Antibody Fv design against a Corynebacterium transcriptional regulator

Target, a transcriptional regulator from Corynebacterium: MKPKIIDAESGRELWTAIECAEFSGTARGTFTSYAGRGRAPKPVAKLHGLTLWDSQTIEEWVDDRAAGNKGLINSEETVAVAN

Starting Fv, numbered sequentially along each chain: VH: EVQLVESGGGLVQPGGSLRLSCAASGFTFSYRYMNWVRQAPGKGLEWVGEIYRSSKGITTHYAESVKGRFTISRDDSKNSLYLQMNSLKTEDTAVYYCARLQIALFPEPGGKLEGDPWGQGTTVTVSS VL: DIVMTQTPLSLSVTPGQPASISCKSSQSIVNKYGYSVLNWVLQKPGQSPQRLIYEVSNRDSGVPDRFSGSGSGTDFTLKISRVEAEDVGVYYCMQMFQLYTFGQGTKLEIK

The predicted pose of the binder on its target:
């Protein structure tokens, strides 16, 4: 069983710190530390004490950080033709 | 425990095609960057390509030596990574590794990345 | 493509002595956040590769503190303060800034 948390208004998936850490490839304590220091996107909700992030916001945040590693060089050399 | 298991290697003639598979377990496969890396006999490591989920959909990048000939794909419902190799050349002879490679998004003292698991490899031989 | 050049390509070390491996990139691998995207990978005999160090100087879990990395921009160094028998293998530097490329490898042996 793999439950999901969905924002009823937007239909967007919401993630706990666990999903955020898994998606970003960081240890769980590292993501929690980033969030506590204001280095991660702000959470959007709490549900019974469980802090939740918007999954798309986390995806965009990870993309921006990864692009910082890849976007400083010729993008034509790194882009697949079919994309 | 994280496991990556490659399969599909074999002997193929130049100009032929071969499809490699990598079965993943022990992590949320759909979230992660996945990579193919190869090692020719007696030679060093060579990155082949990557595939990952981005805010714009599934994204791939390839080494120049394989671009246009190799296609990386994934089936997240099966926790599986694939490498379709076309127009094979003798220089494609190698052990092919499946690897979950992660870029440090926040290179900060005290921060920890998860490990980079590698499979055991599958051997591709391109020979007449 | 960014070329990664390692020196030496082979290194024979008496147990307990230090070892040092140089890695030089053909162009800067510093990202927009000011950090060099340089990893060190070890392949022990008969094994799959494993990451030792990421982003120049960060040791992975389980990597002994006798391993240290340093450098910036285009010049990087991996040091082993006291080589042990378990350290034998081929060491690769790897840039992950623009695509991914490996150095040629440095074979470490015990003499």
């Amino acid at each position: 069983m793999k439950p999901k948390i969905i924002d009823a208004e937007s239909g967007r998936e919401l993630w706990t710190a666990i999903e955020c850490a898994e998606f970003s490839g960081t240890a769980r304590g590292t993501f929690t530390s980033y969030a506590g220091r204001g280095r991660a996107p702000k959470p959007v909700a709490k549900l019974h004490g469980l802090t939740l992030w918007d999954s798309q916001t986390i995806e965009e945040w990870v993309d921006d950080r990864a692009a910082g590693n890849k976007g400083l060089i010729n993008s034509e050399e790194t882009v697949a033709v079919a994309n | 425990e994280v496991q990556l298991v490659e399969s599909g290697g074999g002997l193929v003639q130049p100009g032929g095609s071969l499809r490699l598979s990598c079965a993943a377990s022990g992590f949320t496969f759909s979230y992660r960057y996945m990579n193919w890396v190869r090692q020719a006999p007696g030679k060093g490591l060579e990155w082949v390509g990557e595939i990952y989920r981005s805010s714009k959909g599934i994204t791939t990048h390839y080494a120049e030596s394989v671009k246009g000939r190799f296609t990386i794909s994934r089936d997240d419902s099966k926790n599986s990574l694939y490498l379709q190799m076309n127009s094979l050349k003798t220089e494609d002879t190698a052990v092919y590794y499946c690897a979950r490679l992660q870029i440090a998004l926040f290179p900060e003292p005290g921060g920890k990345l998860e490990g980079d698991p590698w499979g055991q490899g599958t051997t591709v031989t391109v020979s007449s | 493509d960014i070329v990664m050049t390692q020196t030496p390509l082979s290194l024979s070390v008496t147990p307990g002595q230090p070892a040092s491996i140089s890695c030089k990139s053909s162009q800067s691998i510093v990202n927009k956040y000011g950090y060099s995207v340089l990893n060190w990978v070890l392949q022990k005999p008969g094994q799959s590769p494993q990451r030792l160090i990421y982003e120049v100087s960060n040791r992975d879990s389980g990597v002994p503190d006798r391993f240290s990395g340093s450098g910036s921009g285009t010049d990087f160094t991996l040091k082993i303060s006291r080589v042990e028998a378990e350290d034998v293998g081929v060491y690769y530097c790897m840039q992950m800034f623009q695509l991914y490329t490996f150095g040629q490898g440095t074979k470490l042996e015990i003499k």

Every structure here was predicted, and all binding outcomes were inferred from those models without any measurement.

1. In terms of predicted binding, histidine in place of VH Ser55 with proline in place of VH Lys112 was neither a gain nor a loss relative to the starting design. Histidine kept serine's hydrogen bonds to target Asp63 and its packing against Glu60, while proline lost the backbone hydrogen bond to target Ala27. The pose shifted, drawing VH Tyr31 off target Trp15 and Glu19 but bringing VH Leu105 against target Trp61, so gains and losses may have cancelled. The starting design remained the current lead.

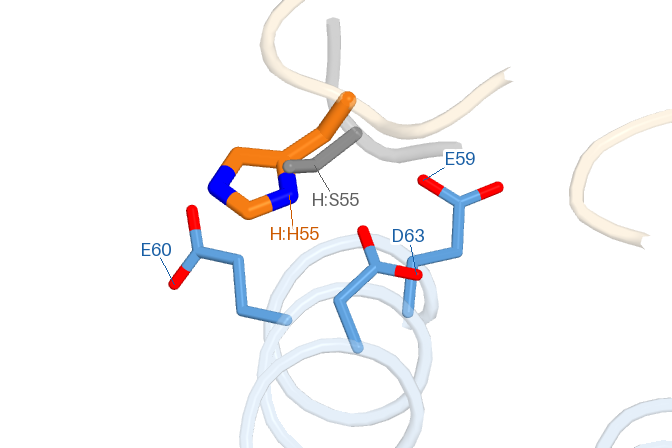
Histidine (orange) in place of VH Ser55 (gray), with target Glu59, Glu60 and Asp63 in blue. In every panel, a dashed line is a polar contact in that particular model; the text follows the consensus of the predictions, so the two can differ.

2. Methionine in place of VH Ser55 with aspartate in place of VH Glu108 probably left the Fv binding less tightly than the current lead, according to the prediction. Serine had hydrogen-bonded to target Asp63, and glutamate had formed salt bridges with target Arg37 and Arg39. Methionine lacks the hydroxyl and aspartate has a shorter reach, but the candidate could not be placed reliably, and neither substitution could be blamed alone.

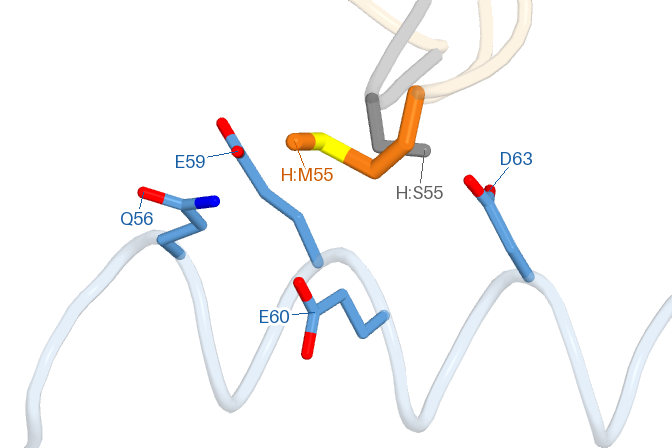
Methionine in place of VH Ser55, with target Glu59, Glu60 and Asp63.

3. With glutamate in place of VH Arg53, predicted binding came out weaker than for the current lead. This CDR-H2 arginine had rested against target Phe23 and paired with Glu59. No dependable pose emerged, plausibly because reversing the charge set one carboxylate against another.

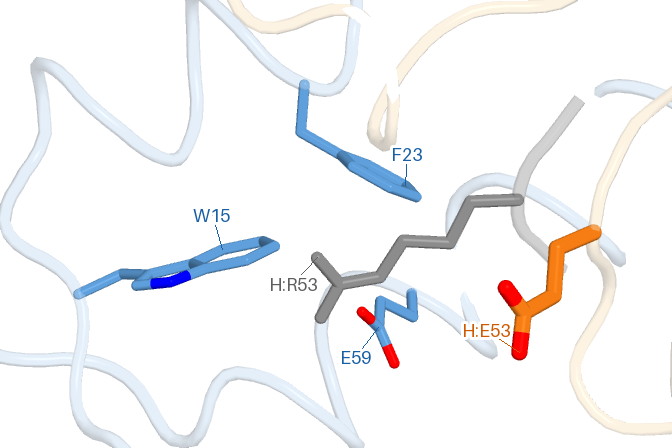
Glutamate in place of VH Arg53, with target Trp15, Phe23 and Glu59.

4. For modelled binding, arginine in place of VL Asn31 with leucine in place of VL Tyr33 was a step backward from the current lead. In CDR-L1, asparagine had hydrogen-bonded to target Asn69, and tyrosine had lain against target Arg65 and Gly68. The new complex was too uncertain to interpret, though losing either the compact amide or the flat ring could have spoiled the fit.

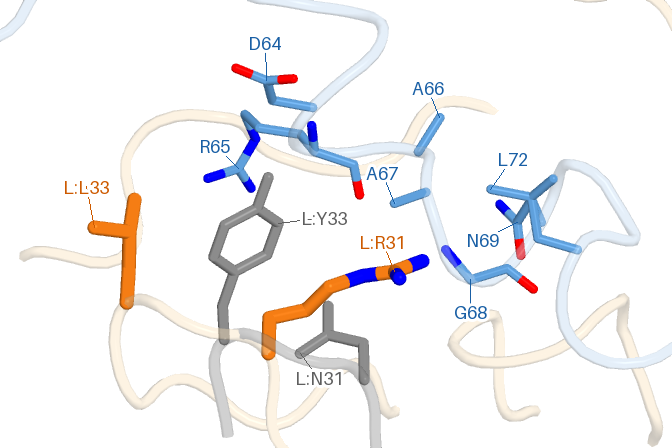
Arginine in place of VL Asn31 and leucine in place of VL Tyr33, with target Arg65, Gly68 and Asn69.

5. Tyrosine in place of VH Arg53 with methionine in place of VL Tyr33 was predicted to leave the Fv binding less tightly. The pair removed the charge that met target Glu59 and the ring that covered target Arg65 and Gly68. No trustworthy pose resulted, as with the earlier substitutions at these positions.

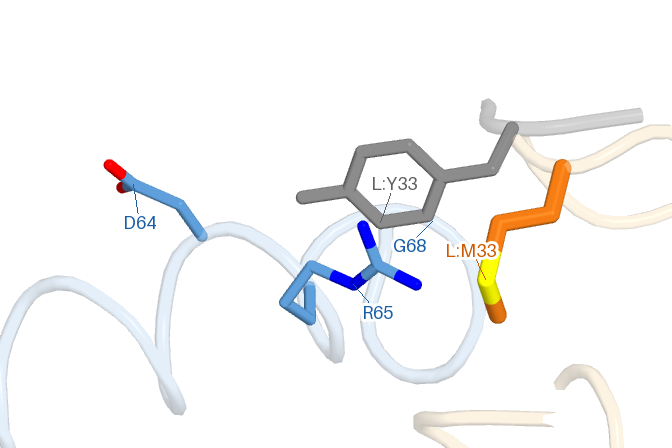
Methionine in place of VL Tyr33, with target Asp64, Arg65 and Gly68.

6. With isoleucine in place of VH Tyr31 and tyrosine in place of VL Phe97, computed binding came out about equal to the current lead. Isoleucine still met target Glu22 and Phe23 but gave up Trp15 and Glu19. The VL ring moved from target Asn69 to Lys70 and Gly71, and its backbone bonded to that glycine. In the shifted pose, target Asp63 traded hydrogen bonds with VH Ser55 for salt bridges with VH Arg53 and Lys56. Neither substitution was kept.

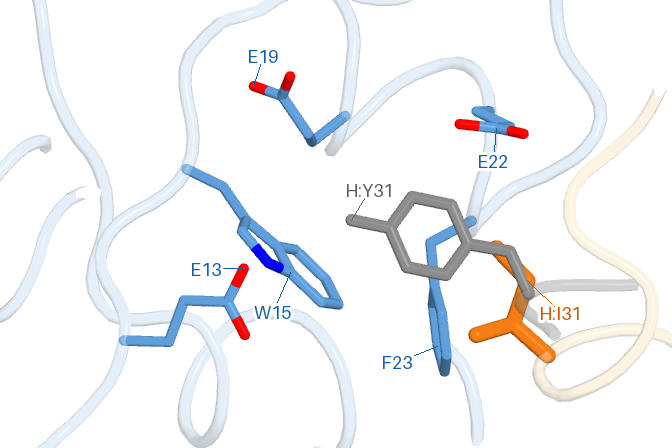
Isoleucine in place of VH Tyr31, with target Trp15, Glu19, Glu22 and Phe23.

7. In terms of predicted binding, aspartate in place of VH Gly111 with asparagine in place of VL Lys32 was an improvement over the current lead. The CDR-H3 glycine had only grazed target Thr30, whereas aspartate packed against it and formed a hydrogen bond. Asparagine surrendered lysine's salt bridge to target Asp64 but retained the backbone bond to Gly68. The new threonine contact may have driven the gain, although it was not tested alone. Both substitutions were carried forward.

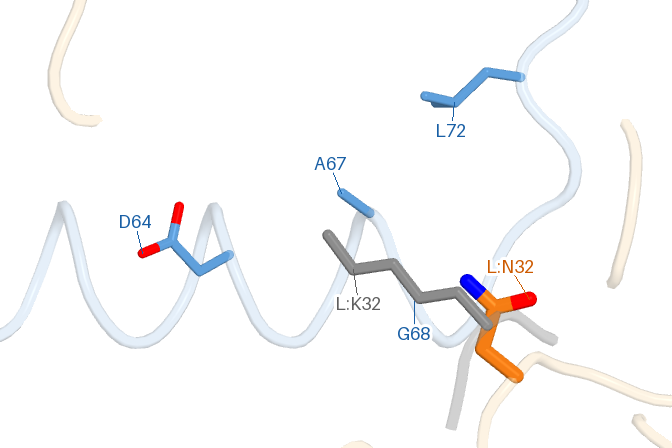
Asparagine in place of VL Lys32, with target Asp64 and Gly68.

8. Asparagine in place of VH Thr59 with histidine in place of VH Leu105 probably loosened binding relative to the current lead, as modelled. Threonine had been marginal to the interface, and asparagine found no lasting contact. Leucine had packed against target Ala66 and Asn69, with its backbone bonded to Arg65 and Asn69, but histidine only brushed this area. VL Asn32 also lost its bond to target Gly68. A polar ring in leucine's site seemed the likelier cause.

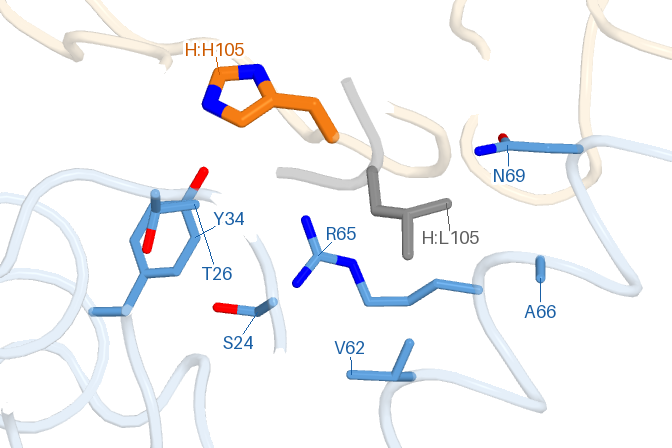
Histidine in place of VH Leu105, with target Tyr34, Arg65, Ala66 and Asn69.

9. With glycine in place of both VH Ser54 and VL Asn31, predicted binding came out weaker than for the current lead. Serine had made little contact, but removing the asparagine side chain cost a hydrogen bond and packing with target Asn69. VH Arg53 also lost target Phe23 and Glu59, and new contacts, including VH Tyr52 with target Asp63, apparently did not compensate.

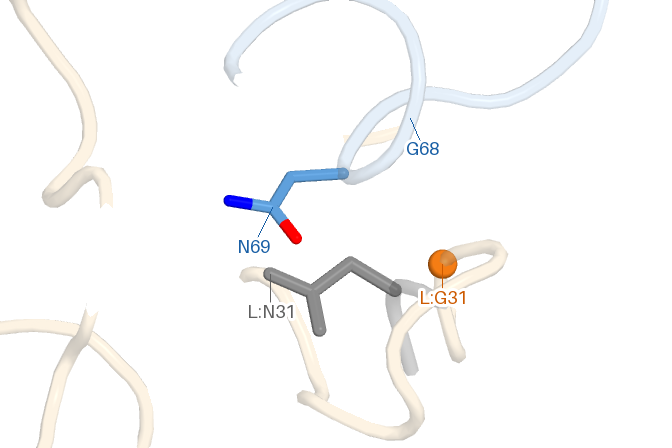
Glycine in place of VL Asn31, with target Gly68 and Asn69.

10. For computed binding, histidine in place of VH Tyr31 with aspartate in place of VH Phe106 was a large step backward from the current lead. Tyrosine had contacted target Trp15, Glu19, Glu22 and Phe23, while phenylalanine had nestled among target residues including Tyr34, Trp61, Val62 and Arg65. The candidate had no reliable pose. Putting a carboxylate in that largely hydrophobic pocket was a plausible cause, though histidine may have contributed.

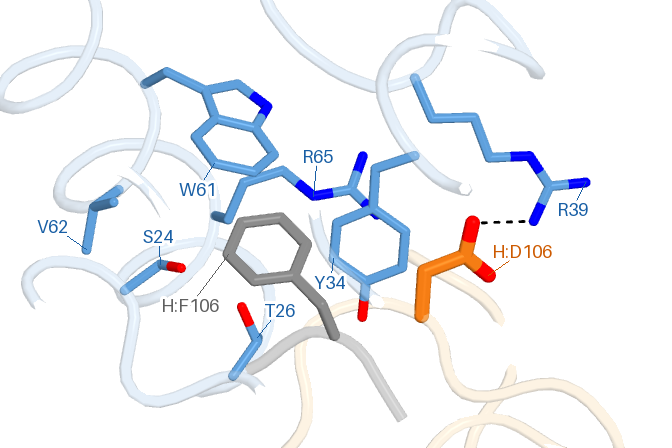
Aspartate in place of VH Phe106, with target Tyr34, Trp61, Val62 and Arg65.

11. Lysine in place of VH Arg32 with tryptophan in place of VL Leu99 was predicted to leave the Fv holding the target less tightly. The original residues had only skimmed target Glu22 and Ile73, respectively, and the new placement was uncertain, so the contacts did not explain the loss.

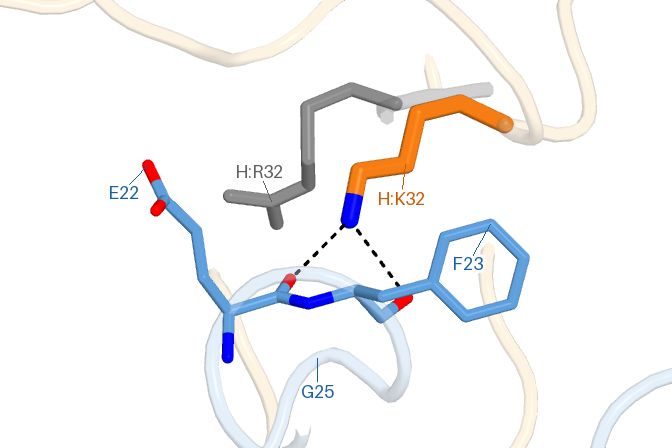
Lysine in place of VH Arg32, with target Glu22, Phe23 and Gly25.

12. With asparagine in place of VH Tyr33, modelled binding came out far stronger than for the current lead. The CDR-H1 tyrosine had scarcely reached target Ala66 and Lys70, and asparagine made no stable contact, so the effect appeared indirect. VH Thr28 and Arg32 gained hydrogen bonds to target Glu22, and VH Arg53 gained a salt bridge to target Asp63, while VH Ser55 lost contacts. Removing the bulky ring may have let the loops settle differently. This candidate became the current lead.

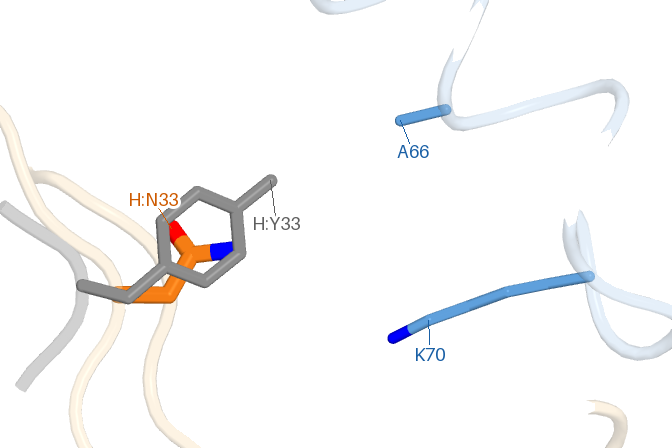
Asparagine in place of VH Tyr33, with target Ala66 and Lys70.

13. In terms of predicted binding, phenylalanine in place of VH Leu105 was a setback from the current lead. The ring kept leucine's packing against target Trp61 and Arg65 and added Tyr34 and Val62. However, this position's backbone bond to target Arg65 disappeared, as did the bond from VL Tyr33 to that arginine's backbone. The extra bulk seemed to cost more in hydrogen bonding than it returned in packing.

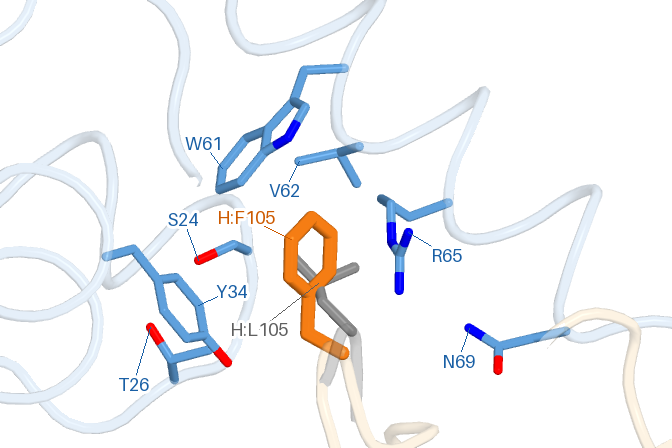
Phenylalanine in place of VH Leu105, with target Tyr34, Trp61, Val62 and Arg65.

14. Glutamate in place of VH Asp111 probably left the Fv binding just as tightly, according to the prediction. Both acids packed against target Thr30 and formed a salt bridge with Arg37, suggesting that this site accepted either length. The current lead kept aspartate.

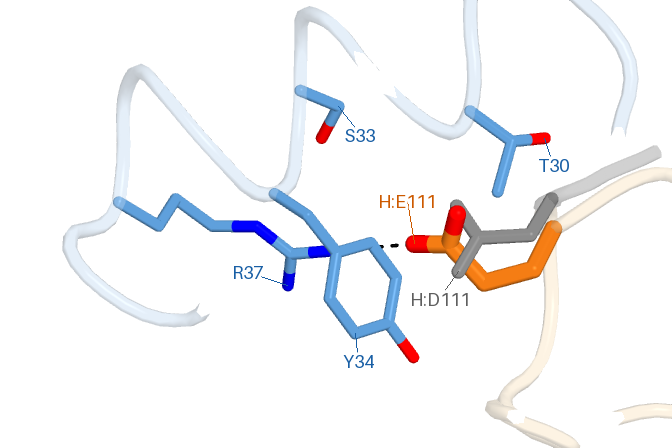
Glutamate in place of VH Asp111, with target Thr30 and Arg37.

15. With leucine in place of VH Tyr52 and asparagine in place of VL Tyr35, computed binding came out stronger than for the current lead. The tyrosines had made only glancing contact with target Lys70 and Arg65, respectively. Leucine packed against target Ala80, while the new asparagine had no steady target partner. Backbone hydrogen bonds appeared from VH Asn33 to target Asn83 and from VL Met96 to target Lys70, although that lysine lost its bonds to VH Glu50 and VL Tyr100. Engaging the target's C-terminal tail may have helped, but neither substitution could be credited alone. Both were kept.

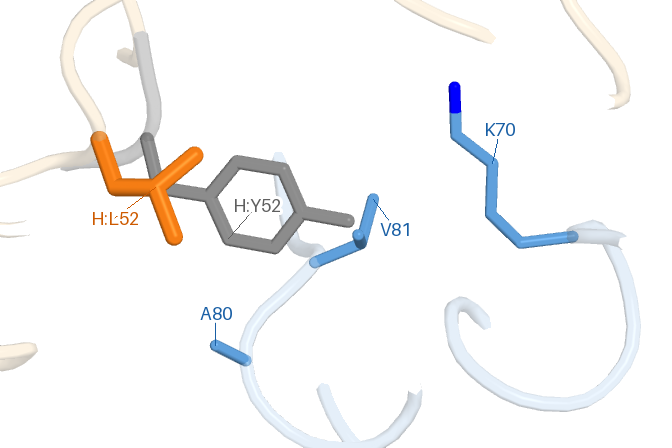
Leucine in place of VH Tyr52, with target Lys70, Ala80 and Val81.

Candidate 15 was the best overall and was predicted to bind far more strongly than the starting design. It carried VH Asn33, Leu52 and Asp111, together with VL Asn32 and Asn35.

Final Fv: VH: EVQLVESGGGLVQPGGSLRLSCAASGFTFSYRNMNWVRQAPGKGLEWVGEILRSSKGITTHYAESVKGRFTISRDDSKNSLYLQMNSLKTEDTAVYYCARLQIALFPEPGDKLEGDPWGQGTTVTVSS VL: DIVMTQTPLSLSVTPGQPASISCKSSQSIVNNYGNSVLNWVLQKPGQSPQRLIYEVSNRDSGVPDRFSGSGSGTDFTLKISRVEAEDVGVYYCMQMFQLYTFGQGTKLEIK

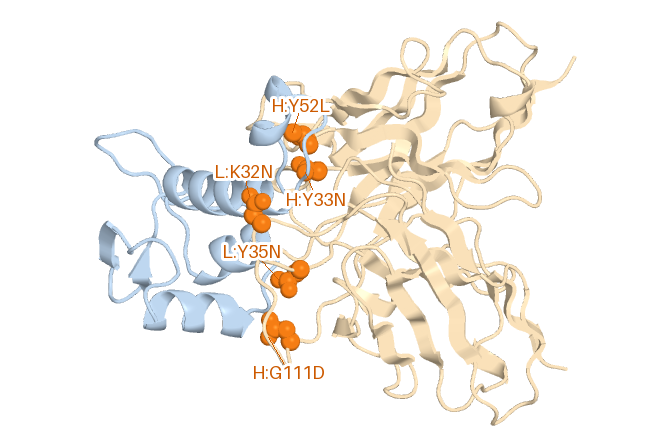
The final complex, with the target in pale blue, the Fv in pale orange and the substituted side chains as orange spheres.

In CDR-H3, the predictions favored a hydrophobic center flanked by acids. VH Phe106 sat among target Tyr34, Trp61 and Val62, aliphatic VH Leu105 lay against target Arg65, and VH Glu108 and either acid at VH 111 served the area around target Thr30 and Arg37. They also favored a positive VH Arg53 facing target Glu59 and Asp63, and the amide of VL Asn31 with the ring of VL Tyr33 along target Arg65 to Asn69.

Smaller residues were favored where tyrosines made little contact, most clearly asparagine at VH 33 and, as a pair, leucine at VH 52 with asparagine at VL 35. The clearest things to avoid were charge reversal at VH 53 and a bulky ring at VH 105. Paired substitutions also argued against an acid at VH 106 and against replacing VL Asn31 or VL Tyr33.